Changes to a minibinder against IscX

The target was the Fe-S assembly protein IscX from a Phycisphaerales bacterium.

Target sequence: MTDTFHWLDIERIAEGLADEHPDRDPAHVSFTDLRRLVTELDGFEEQTGHPCNEKILEAIQMAWIKENTLGPVEFEDDDDEGDGGDRSAGLW

Starting binder sequence: SPYLAGLSLEQLERRFIELNPYLSKLLNRGLARKISKEQVEEFRELADEIKRKAKEQGEPVDAFIEMYNYTMSRIRKALA

A model of the two together, with the target as the first chain:
Amino acid sequence: MTDTFHWLDIERIAEGLADEHPDRDPAHVSFTDLRRLVTELDGFEEQTGHPCNEKILEAIQMAWIKENTLGPVEFEDDDDEGDGGDRSAGLW
Amino acid sequence: SPYLAGLSLEQLERRFIELNPYLSKLLNRGLARKISKEQVEEFRELADEIKRKAKEQGEPVDAFIEMYNYTMSRIRKALA
């Protein structure tokens, strides 16, 4: 299995952006800059037939916002109960 | 779902771009068995309704179909 990812790996991209650019506000990054920042991520490789478009960038931006807002979410060992309403304020 | 039919295309798209990375995170962590049948059904229904409303409004839908197919392919492989 390769350790590369492409435009459809939205969550992997969002994690990379949050790691590499912790001081940026994702909501204020232009789509031109967002595309550039993604192509600069270590491990990113553009795939033939999976072009970037505005809807993909929108999805990445939202996922990046959630990574910053919620922080890294750790799944518990037997996590069938970590997604309840009681935890939405802090984790989801 | 009758609830989804009442949502705007924009609302459906926002729900999709929230659910898709959540499912991908579970897949990336080797936790596909934590994905419920209800979540898979919701994901499919979102994609179906986005396709219907986008067609009615003359909006492109290719990006959502590509994201859906990619994530569903990963789910099917992980659960096979």
């Amino acid at each position: 299995m390769t350790d590369t990812f492409h435009w459809l790996d939205i969550e992997r991209i969002a994690e990379g952006l949050a790691d590499e650019h912790p001081d940026r506000d994702p909501a204020h990054v232009s789509f031109t800059d967002l595309r550039r920042l993604v192509t600069e991520l270590d491990g990113f490789e553009e795939q033939t037939g999976h072009p970037c478009n505005e809807k993909i960038l929108e999805a990445i931006q939202m996922a990046w916002i959630k990574e910053n807002t919620l922080g890294p979410v750790e799944f518990e060992d037997d996590d069938d109960e970590g997604d309840g309403g009681d935890r939405s304020a802090g984790l989801w | 779902s009758p609830y989804l039919a009442g949502l705007s295309l924009e609302q459906l798209e926002r729900r999709f771009i929230e659910l898709n990375p959540y499912l991908s995170k579970l897949l990336n962590r080797g936790l596909a068995r934590k994905i419920s049948k209800e979540q898979v059904e919701e994901f499919r229904e979102l994609a179906d309704e986005i396709k219907r409303k986008a067609k009615e409004q003359g909006e492109p839908v290719d990006a959502f179909i590509e994201m859906y197919n990619y994530t569903m392919s990963r789910i099917r492989k992980a659960l096979a």

All structures here were computer models, and the effects on binding were predicted by scoring them, with nothing measured.

1. The starting sequence was the first working design, and the first change to it was Q11->E, at a helix 2 position with no consistent target contact. The change was predicted to be neutral. The glutamate found no partner either, which probably explains why the added charge mattered so little, and Q11 stayed.

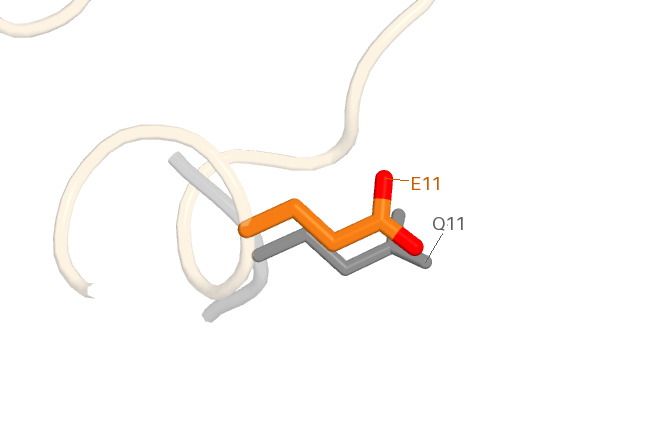
Q11->E, with no target residue near enough to draw; close-ups show the old side chain in gray, the new one in orange and target residues in blue. Here and below, any dashes link polar atoms that lie close in one sampled model; the text follows the consensus of the predictions, so the two can differ.

2. E13->D shortened a helix 2 residue that formed a salt bridge with target K55, while K34->R replaced a loop lysine lying against target D79. Predicted binding was weaker, and neither change was kept. D13 preserved the bridge, and R34 lay against target F75 and hydrogen-bonded to its backbone. Binder Y22 also reached F75, but binder A63 and F64 lost their contacts with target I56 and K55, respectively. Those losses on helix 4 may have outweighed the gains, though either change could have been responsible.

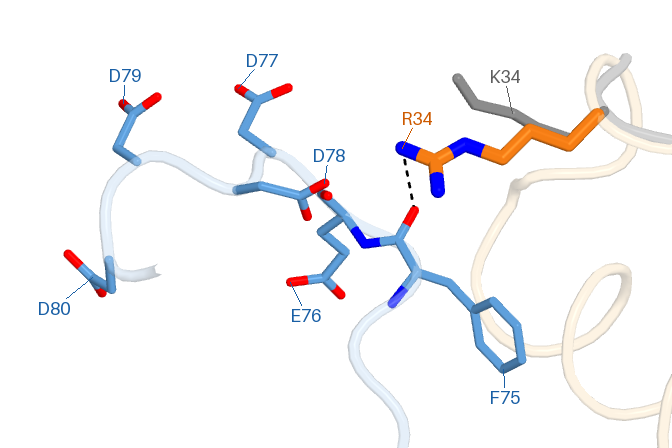
K34->R, with target residues F75 through D80.

3. I17->M and K25->R came together on helix 2, where I17 rested on target A59 and M62, and K25 lay along target E11 and formed salt bridges with E11 and E67. This variant was inferior by the score and was dropped. M17 retained only A59, R25 retained only E11, and binder P21 came away from target A63. Hydrophobicity and charge were both conserved, so side-chain shape probably mattered at one or both positions.

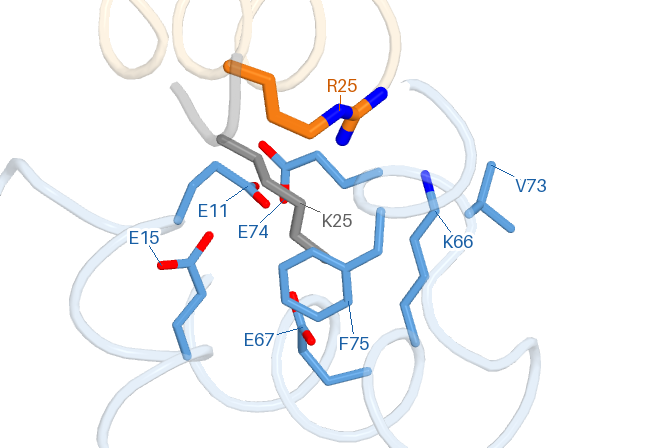
K25->R, with target residues including E11, E15, E67 and F75.

4. S24->K put a long, charged side chain in place of a helix 2 serine that only grazed target E11. Predicted affinity fell sharply, so the serine stayed. The variant could not be placed on the target with confidence, leaving no contacts to interpret. A lysine near a glutamate looks attractive, but there may have been too little room for it.

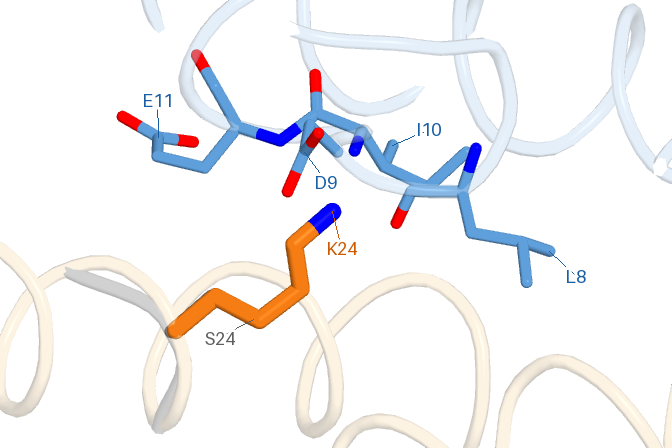
S24->K laid onto the earlier design's pose, with target L8, D9, I10 and E11.

5. On helix 4, F64->M replaced a ring that leaned against target K55. The variant was expected to be a weaker binder and was set aside. M64 made no lasting target contact, although binder Y22 picked up target F75. A flat, rigid ring probably covered the hydrocarbon stem of the lysine better than a flexible methionine could.

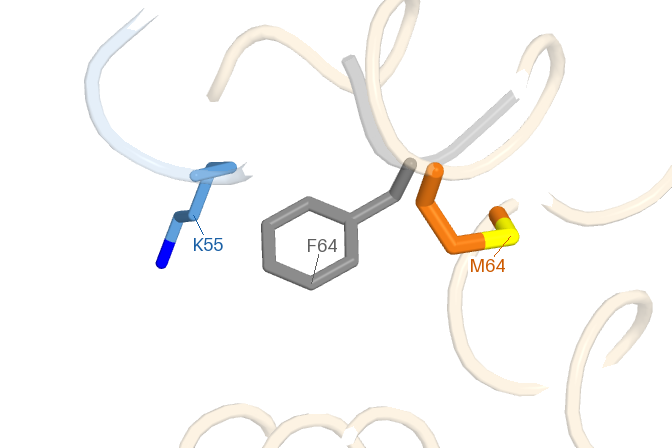
F64->M, with target K55.

6. K25->H altered only the lysine that bridged target E11 and E67. It was predicted to be strongly deleterious, and K25 was retained. The histidine touched target E11 and F75 but formed neither salt bridge. Being shorter and mostly uncharged at neutral pH, it was probably a poor partner for these two carboxylates.

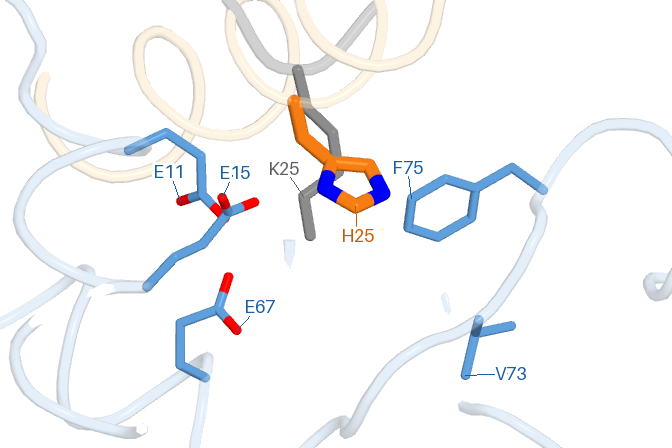
K25->H, with target E11, E15, E67, V73 and F75.

7. E18->N removed a charge from helix 2, at a residue in marginal contact with target K66. Predicted binding was about the same, and the working design stood. N18 settled against K66, the binder shifted on the target, and binder V40 met target W92. These added contacts brought no evident net benefit.

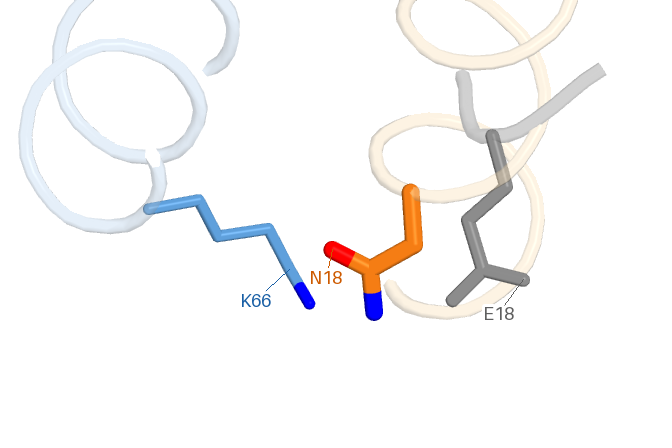
E18->N, with target K66.

8. R14->K exchanged one basic residue for another on helix 2, where the arginine just brushed target M62. The variant was neither superior nor inferior by the score and was not adopted. K14 had no persistent target contact, suggesting that the arginine's light touch had contributed little.

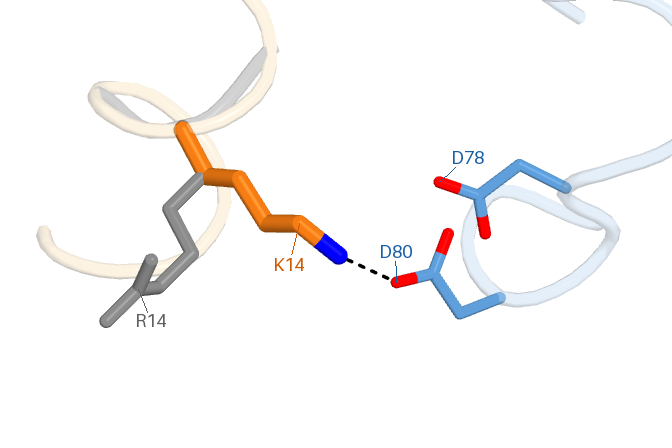
R14->K, with the old binder laid onto the new pose and target D78 and D80 drawn.

9. L31->D changed a loop leucine with no regular target partner, and Y70->W enlarged a helix 4 tyrosine that sat against target H6, L8 and D9 and hydrogen-bonded to D9. Predicted binding was much weaker, and both were discarded. No reliable arrangement of the complex emerged. Tryptophan lacks the tyrosine hydroxyl and may have fitted poorly, or the aspartate may have disturbed the binder's loop or been repelled by this acidic target; the variant could not separate these possibilities.

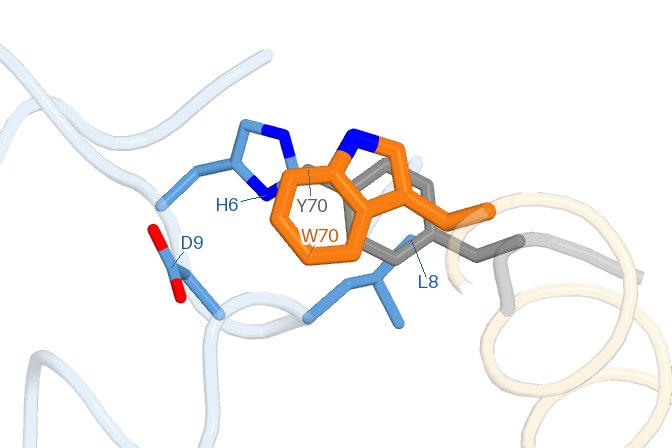
Y70->W, with target H6, L8 and D9.

10. P21->A replaced a proline within helix 2 that contacted target A63. Predicted affinity rose, and this variant became the working design. A21 now lay against target E11, as did binder S24. Proline lacks the backbone NH needed for a regular helical hydrogen bond, so alanine may have let this stretch relax and sit closer to E11.

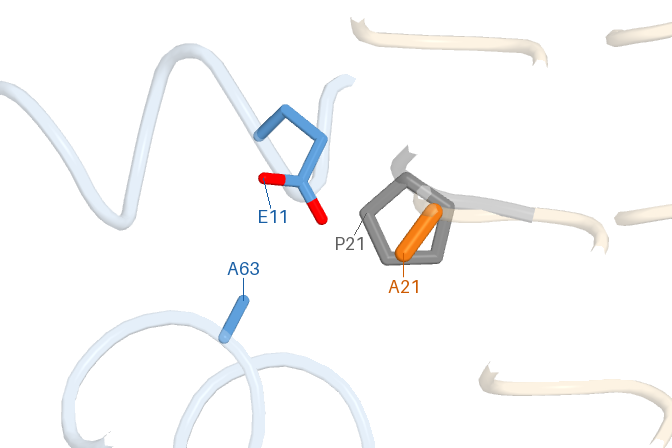
P21->A, with target E11 and A63.

11. K25->L and N28->Q were combined on helix 2, where the lysine paired with target E11 and E67 and the asparagine skimmed target E11 and R12. The result was expected to be a much weaker binder than the working design and went no further. In a shifted pose, L25 touched target E11 and F75, and Q28 hydrogen-bonded to target E15. Loss of both salt bridges was the likeliest cause, as with histidine at position 25, although Q28 may have contributed.

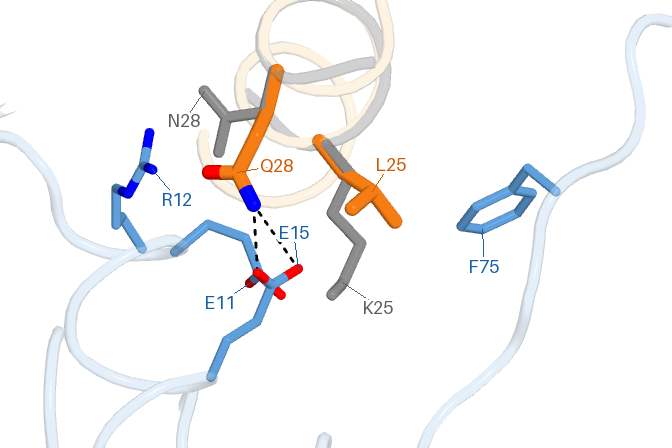
K25->L and N28->Q, with the old binder laid onto the new pose and target E11, R12, E15 and F75 drawn.

12. A47->L on helix 3 and I65->V on helix 4 both changed residues without sustained target contact. The pair was superior by the score and joined P21->A in the working design. Neither new residue engaged the target, so direct contacts did not explain the gain. The pose did shift, perhaps through altered packing among the binder's helices, but neither change could be credited alone.

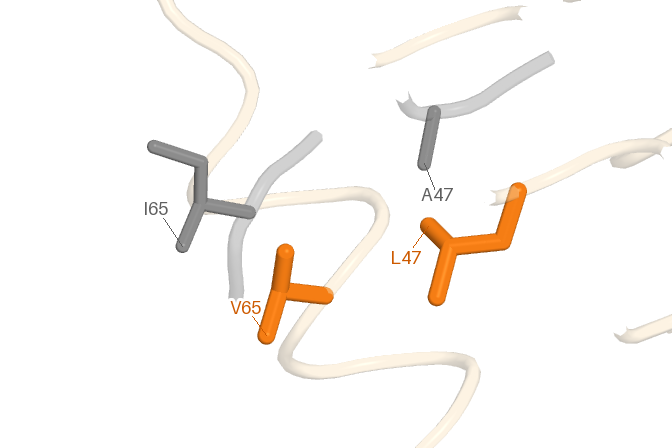
A47->L and I65->V, with no target residue near enough to draw.

13. E10->R reversed the charge of a helix 2 residue that had no consistent partner on the target. Predicted affinity hardly moved, and the glutamate stayed. R10 formed a salt bridge with target E58 but also approached the positive charge of target K55, so attraction and repulsion may have cancelled.

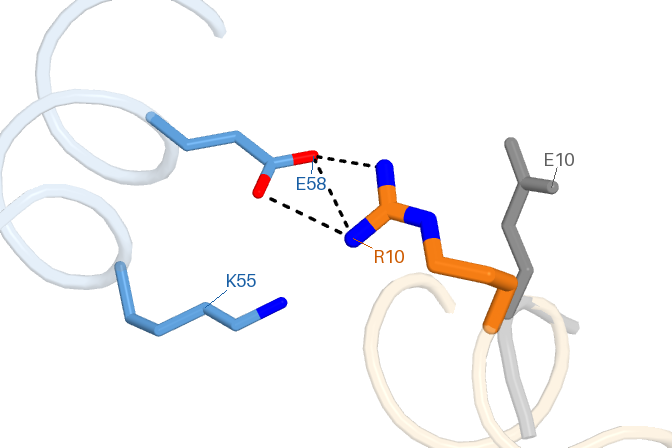
E10->R, with target K55 and E58.

14. L19->A trimmed a helix 2 leucine that made no stable contact with the target. The change was predicted to be beneficial and was carried into the working design. The pose shifted, binder A19, Y22 and L23 all met target W92, and binder Q39 hydrogen-bonded to the backbone of target L91. The smaller side chain probably opened a hydrophobic recess for the target's terminal tryptophan.

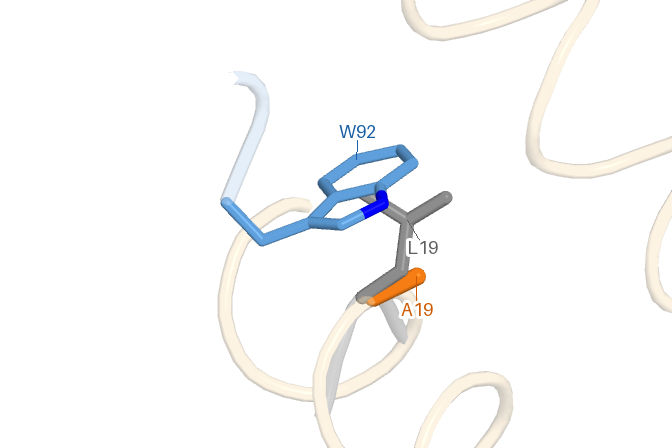
L19->A, with the old binder laid onto the new pose and target W92 drawn.

15. E10->R was tried in this new background together with K37->E on helix 3; neither original residue had a regular target contact. Predicted binding was essentially unchanged, and the pair was left out. R10 again paired with target E58 close to target K55, while E37 found no partner. The same balance of charges probably applied.

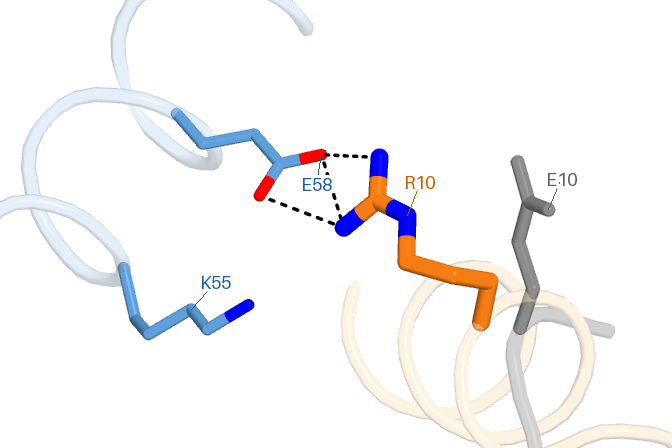
E10->R in the paired variant, with target K55 and E58.

16. N20->Q lengthened a helix 2 side chain that lightly touched target I10. Predicted affinity fell, and N20 was kept. The glutamine touched I10 just as lightly, so the contacts offered no explanation for the loss.

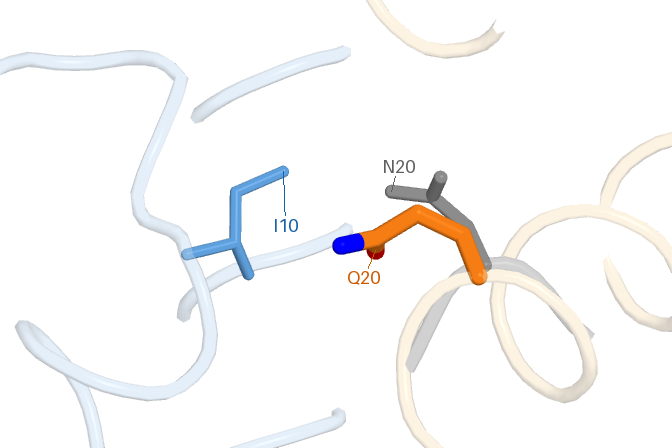
N20->Q, with target I10.

The best design overall was variant 14, carrying L19->A, P21->A, A47->L and I65->V. Its predicted binding was much stronger than that of the starting design, and its interface was modelled with confidence.

Final binder sequence: SPYLAGLSLEQLERRFIEANAYLSKLLNRGLARKISKEQVEEFRELLDEIKRKAKEQGEPVDAFVEMYNYTMSRIRKALA

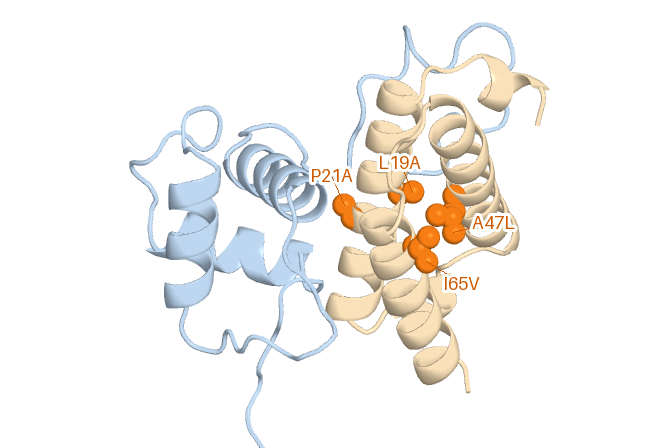
The whole final complex, with the target in pale blue, the binder in pale orange and side chains that differ from the start as orange spheres.

The predictions favored an interface built mainly on binder helices 2 and 4. On helix 2, the clearest preference was for lysine at position 25, able to reach both target E11 and E67. Small residues, A21 and S24, sat close against target E11, hydrophobic I17 covered target A59 and M62, and acidic E13 paired with target K55. On helix 4, aromatic F64 was preferred to methionine against target K55, and Y70 hydrogen-bonded to target H6 and D9. Binder A63, E66 and M67 completed that face over target L8, I10, K55 and I56.

The predictions also favored leaving room for the target's tail. With alanine at binder position 19, target W92 lay among binder A19, Y22, L23, Q39, E42 and F43, while binder Y3 reached target D86 and S88. Binder L47 and V65 helped as a pair without direct contact. The single changes to avoid were histidine at 25, lysine at 24, methionine at 64 and glutamine at 20. Replacements of E13, I17 and Y70 were disfavored too, but only in paired changes, so those preferences were less certain. Variants that gained contact with target F75 while giving up established contacts were all predicted to bind more weakly.